The target is large ribosomal subunit protein bL25 from Chloroflexota, a member of a bacterial family that binds 5S ribosomal RNA. The site in question spans several beta strands, their neighboring loops and a helix, and mixes hydrophobic side chains with charges of both signs.

Target sequence: MDTLELKAEVRQTGKGHAKNLRKQGLVPVVMYGQGTDADLLQIDARSLTRVMDEAGTHQLVALKVGRKRPVMALAREIQRDSITRQYLHVDFFKVKMDEKVTASVPLEMVGEAPAVADLGGVLTQGLDQLEIECLPNDLVSSIEVNIENLKEFNDSITVADLAVPEAITILSDPSSMVVKIEAPRKEEELEAAEGEIEAGAEPEVITEARDEEE

Starting nanobody (VHH): EVQVVESGGGLVQPGGSLRLSCAASGFISSSSRTFFAWYRQAPGNQHERVAIIGRLGTPAYPDSVKGRFTISRDNAKNTGYLQMNSLKSEDTAVYYCARIIIDLEELEQYNYWGQGTQVTVSS

Residues are numbered sequentially along each chain, not by an antibody scheme. All structures and binding outcomes here come from computation, and none has been measured. Each candidate introduces one or more substitutions into the running best, which at first is the starting nanobody.

## Candidate 1: position 33

Arg33 to Leu, in the binder's CDR1 loop, is predicted to be damaging. A long, positively charged side chain gives way to a shorter hydrocarbon. Neither version can be placed reliably on the target, so no particular contact accounts for the loss. Arg33 stays.

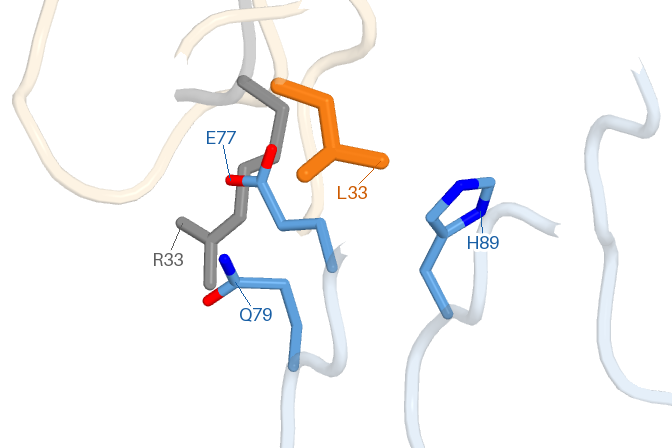
Arg33 to Leu near target Glu77, Gln79 and His89, with the old binder laid onto the new pose, the old side chain gray, the new one orange and target residues blue. Dashes in these pictures mark polar contacts in a single prediction; the text follows the consensus of the predictions, so the two can differ.

## Candidate 2: positions 104 and 107

Leu104 to Tyr with Leu107 to Val, both in CDR3, comes out behind in the prediction. One side chain becomes larger and aromatic while the other shrinks. The binding geometry is uncertain before and after, and the two effects cannot be separated. Both leucines remain.

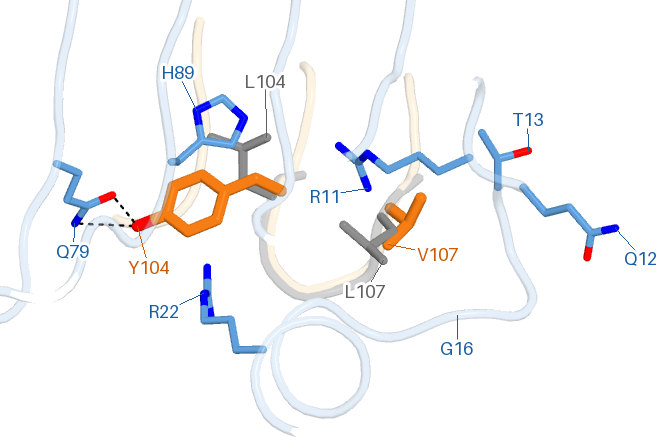
Leu104 to Tyr and Leu107 to Val, with target residues including Arg11, Arg22 and His89.

## Candidate 3: position 33

Arg33 to His is disfavored by the calculation. Histidine is polar, but shorter than arginine and mostly neutral. Taken with the leucine result, this suggests that charge or reach matters at this CDR1 position, although there is no dependable pose to confirm it. The starting nanobody remains the running best.

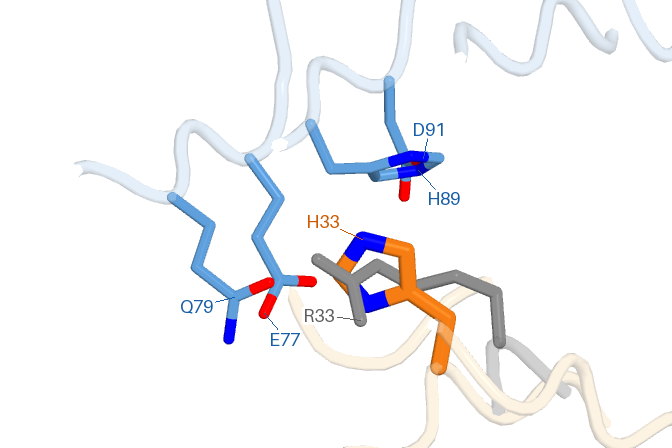
Arg33 to His beside target Glu77, Gln79, His89 and Asp91.

## Candidate 4: position 60

With Ala60 to Arg, in CDR2, the nanobody is expected to be a weaker binder. The substitution adds both bulk and positive charge, but the complex is too poorly defined to show whether either is responsible. Ala60 is kept.

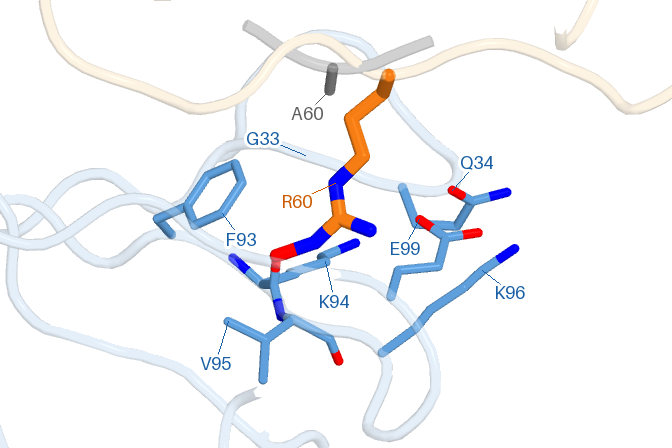
Ala60 to Arg near target Gly33, Gln34, Phe93 and Lys96.

## Candidate 5: positions 105 and 109

Glu105 to Asp with Gln109 to Arg, both in CDR3, comes out far ahead in the prediction. The nanobody now takes up a credible position on the target. Its Asp105 hydrogen-bonds through its backbone to target His17 and to the backbone of target Ala18, while its Arg109 hydrogen-bonds to the backbone of target Ala38.

These bonds may fasten the loop at separate points, but neither substitution can be credited alone. Both enter the running best.

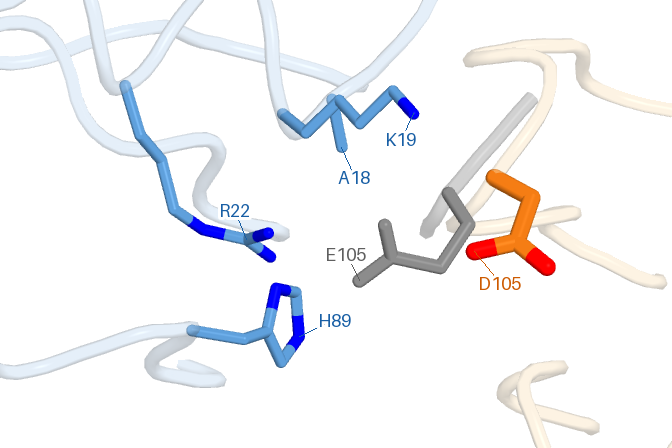
Glu105 to Asp with target Ala18, Lys19, Arg22 and His89.

## Candidate 6: position 107

Leu107 to Gly, in CDR3, is predicted to be severely damaging. The leucine nestles among target Arg11, His17, Ala18, Leu21 and Pro28, and with glycine the binder no longer has a reliable placement. Glycine removes the side chain and loosens the backbone, so the likely cost is a hydrophobic anchor, perhaps along with the loop's shape. Leu107 is retained.

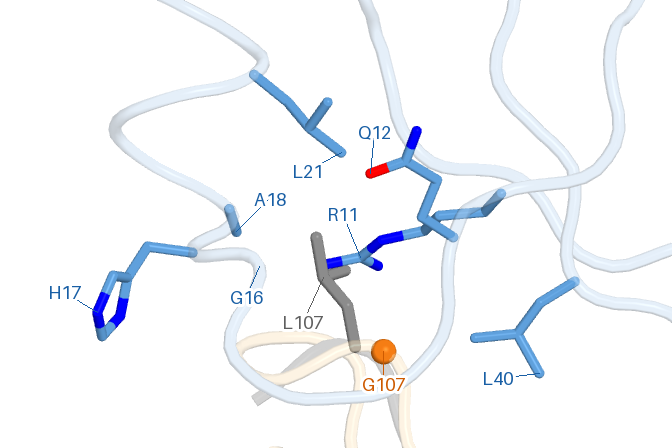
Leu107 to Gly among target Arg11, His17, Ala18, Leu21 and Leu40.

## Candidate 7: position 58

Thr58 to Asp, in CDR2, is favored by the calculation. Threonine already hydrogen-bonds to target Arg76 and rests against target Phe93. Aspartate forms a salt bridge with that arginine, adds a hydrogen bond to target Tyr32 and lies against all three residues. A carboxylate plausibly suits this spot because it can satisfy a cation and a hydroxyl donor at once.

Elsewhere, binder Asp105 gains packing with target His17, binder Arg33 loses a hydrogen bond to target Gln79, and binder Ala60 loses its packing with target Phe93. Asp58 is carried forward.

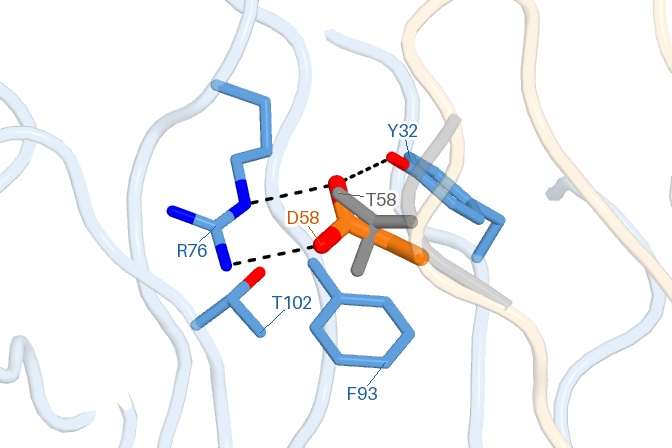
Thr58 to Asp with target Tyr32, Arg76, Phe93 and Thr102.

## Candidate 8: positions 54 and 59

Gly54 to Ala with Pro59 to Ala, both in CDR2, is predicted to be advantageous. The glycine only grazes target Tyr32, whereas alanine, with its added methyl group, packs against it. At binder position 59, proline brushes target Gln34 and Phe93, and alanine keeps only the faint contact with Phe93. Binder Arg33 also stops packing against target His89.

A closer fit to the tyrosine could explain the gain, as could release of the proline's backbone constraint. Both alanines join the running best.

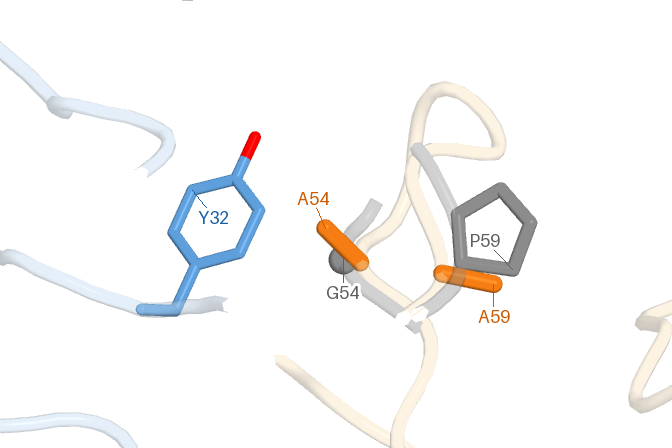
Gly54 to Ala and Pro59 to Ala, shown with target Tyr32.

## Candidate 9: positions 58 and 102

Asp58 to Ala in CDR2, with Ile102 to Phe in CDR3, is strongly disfavored by the calculation. Alanine still touches target Tyr32, Arg76 and Phe93, but forms neither the hydrogen bond nor the salt bridge. Phenylalanine keeps the isoleucine's contacts with target Val30 and Ala38 and extends to Asp39 and Leu40, while binder Arg33 regains target His89.

The added packing does not rescue the pair. Lost polar bonds are a reasonable explanation, though the larger ring may carry its own cost. Neither substitution is kept.

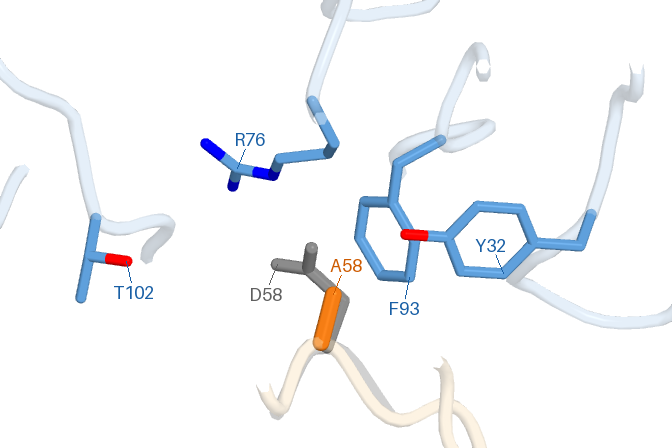
Asp58 to Ala beside target Tyr32, Arg76 and Phe93.

## Candidate 10: positions 100 and 105

Ile100 to Val with Asp105 to Glu, both in CDR3, is predicted to be tolerated, with little net change. Position 100 is peripheral: isoleucine skims target Ala38, and valine skims Asp37 as well. Glutamate keeps the backbone bond to target Ala18 but trades the contacts with target His17 for a salt bridge to Arg22 and a hydrogen bond to His89. Binder Leu104 gains contact with target Val30. The exchanges appear to balance, and the running best is unchanged.

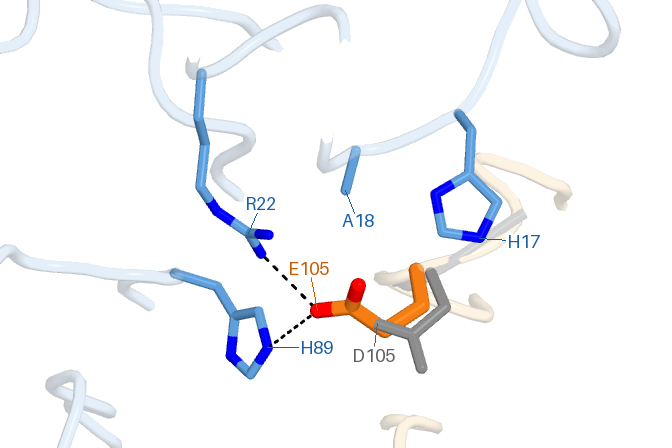
Asp105 to Glu with target His17, Ala18, Arg22 and His89.

## Candidate 11: positions 35 and 58

With Phe35 to Val in CDR1 and Asp58 to Tyr in CDR2, the nanobody is expected to be a much weaker binder. Phenylalanine spans target Val30, Tyr32 and Ala38, while valine reaches only Tyr32. The new tyrosine lies against target Arg76 and Phe93, but gives up the salt bridge and the contacts with target Tyr32. Binder Ala54 also loses its packing with Tyr32, although binder Ala60 recovers target Phe93.

Reduced hydrophobic cover and lost polar pairing may both contribute. The pair is discarded.

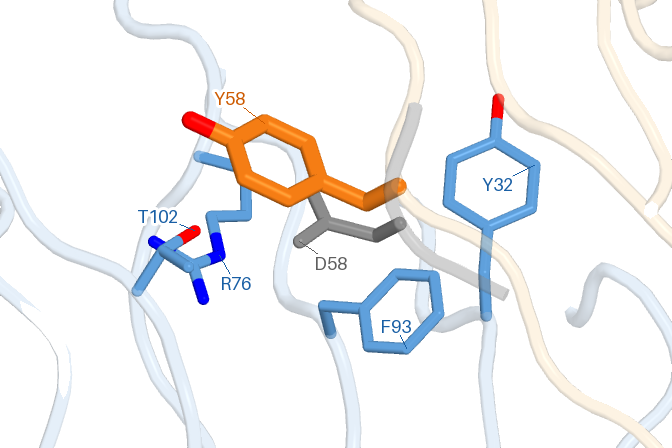
Asp58 to Tyr near target Tyr32, Arg76 and Phe93.

## Candidate 12: positions 58 and 105

Asp58 to Thr with Asp105 to Glu, restoring two starting residues, comes out about level in the prediction. Threonine keeps the packing and hydrogen-bonds to target Arg76, but lacks the salt bridge and the bond to target Tyr32. Glutamate again exchanges target His17 for a salt bridge with Arg22, and binder Ala60 meets target Phe93.

Since aspartate is favored over threonine in candidate 7, these gains may offset a loss at position 58. Unlike alanine or tyrosine there, threonine also preserves a polar link to target Arg76. The running best keeps both aspartates.

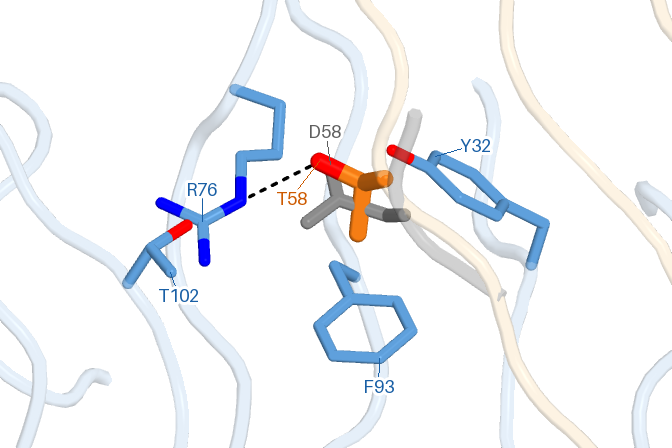
Asp58 to Thr with target Tyr32, Arg76 and Phe93.

## Candidate 13: position 104

Leu104 to Phe, in CDR3, is neither favored nor disfavored by the calculation. Leucine leans on target His89, and the ring additionally reaches target Pro28, Val29, Val30 and Leu40. Binder Ile102, however, loses its packing with target Ala38. The wider footprint brings no predicted benefit, possibly because the loop must adjust to accommodate it. Leu104 stays.

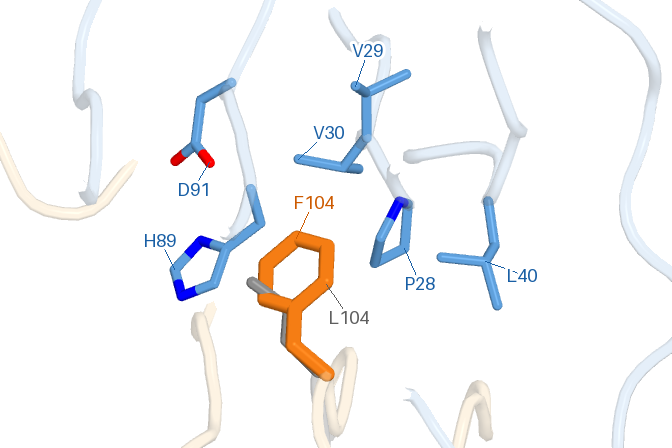
Leu104 to Phe among target Pro28, Val29, Val30, Leu40 and His89.

## Candidate 14: position 56

Leu56 to Tyr, in CDR2, is predicted to be tolerated, without clear gain or loss. Either side chain rests against target Glu77, and the tyrosine hydroxyl finds no new bonding partner on the target. The position seems to accept aliphatic and aromatic bulk alike. The substitution is not carried forward.

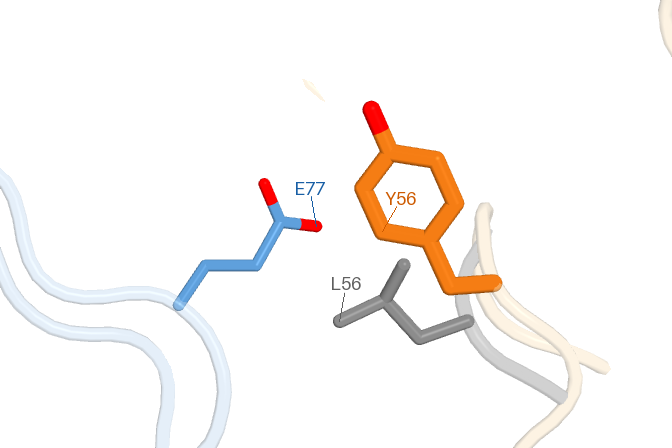
Leu56 to Tyr beside target Glu77.

## Candidate 15: positions 33 and 104

Arg33 to Tyr in CDR1, with Leu104 to Ile in CDR3, comes out behind in the prediction. Arginine forms salt bridges with target Glu77 and Asp91. Tyrosine still touches both, reaches target Gln79 and His89, and hydrogen-bonds to the glutamine, but offers the acids no countercharge. Isoleucine keeps the contact with target His89 and adds Pro28.

Although the pair does not isolate a cause, loss of positive charge fits the leucine and histidine results at position 33 as well. The running best stands.

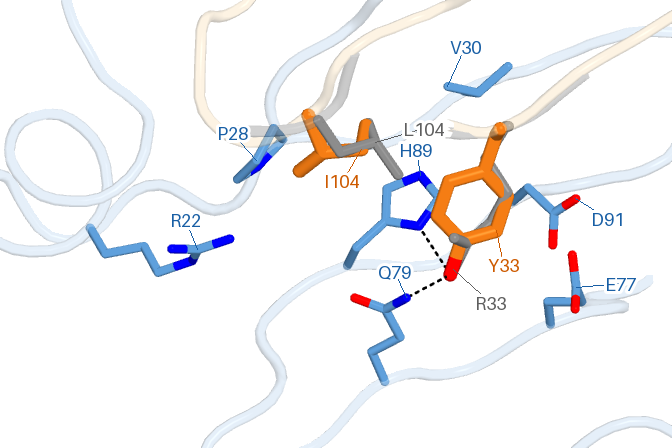
Arg33 to Tyr and Leu104 to Ile with target Pro28, Glu77, Gln79, His89 and Asp91.

## Candidate 16: positions 55 and 107

Arg55 to His in CDR2, with Leu107 to Gln in CDR3, is predicted to be damaging. The arginine's salt bridge with target Glu77 dwindles to a glancing contact. Leucine fits against target His17, Ala18, Leu21, Pro28 and Leu40 and shares a backbone hydrogen bond with target Gly14, whereas glutamine keeps only Ala18 and Pro28. Binder Phe35 also loses target Val30.

Either the missing charge pair or a polar amide in a largely hydrophobic patch could explain the decline. Neither substitution is adopted.

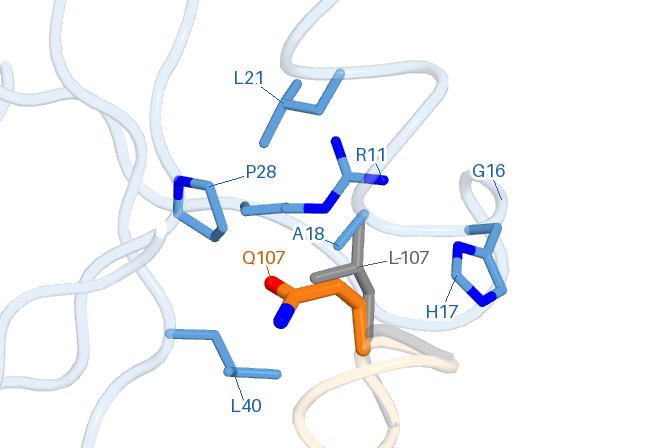
Leu107 to Gln among target His17, Ala18, Leu21, Pro28 and Leu40.

## The resulting nanobody

The overall best is candidate 8, which carries Gly54 to Ala, Thr58 to Asp, Pro59 to Ala, Glu105 to Asp and Gln109 to Arg. It comes out far ahead of the start in the prediction, and its interface is modelled with moderate confidence.

Final sequence: EVQVVESGGGLVQPGGSLRLSCAASGFISSSSRTFFAWYRQAPGNQHERVAIIARLGDAAYPDSVKGRFTISRDNAKNTGYLQMNSLKSEDTAVYYCARIIIDLDELERYNYWGQGTQVTVSS

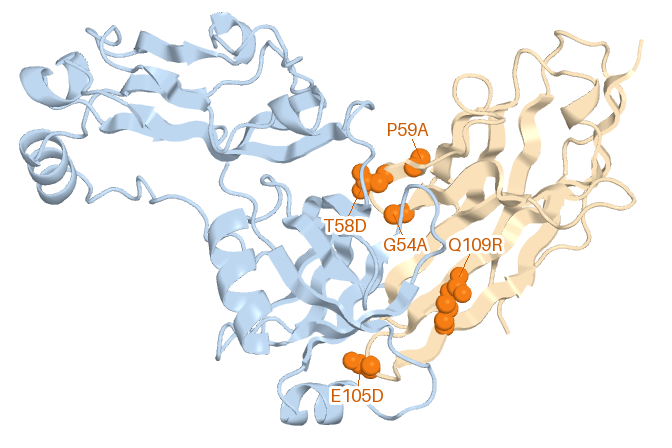
The whole final complex, with the target pale blue, the binder pale orange and side chains that differ from the start as orange spheres.

## What the target asks of a binder

The predictions favor hydrophobic anchors combined with matched charges. Single substitutions give the clearest support to three binder positions: leucine at 107 for the patch around target Leu21 and Pro28, arginine at 33 for target Glu77 and Asp91, and a polar partner for target Arg76 at 58, preferably aspartate.

Paired substitutions point less firmly to the binder's aromatic Phe35 and small Ala54 against target Tyr32, its Arg55 opposite target Glu77, and its Arg109 at the backbone of target Ala38. Either acidic residue appears acceptable at binder position 105. The binder's framework also contributes in the model, though untested: Tyr39 and Arg49 meet target Asp37, Asp63 pairs with target Lys96, and Lys66 with target Glu99.

Aromatic rings offer no predicted gain at binder positions 56 and 104. The changes to avoid, according to the calculation, are shrinking Leu107 or making it polar, removing the charge at position 33, and leaving target Arg76 without a polar bond from position 58.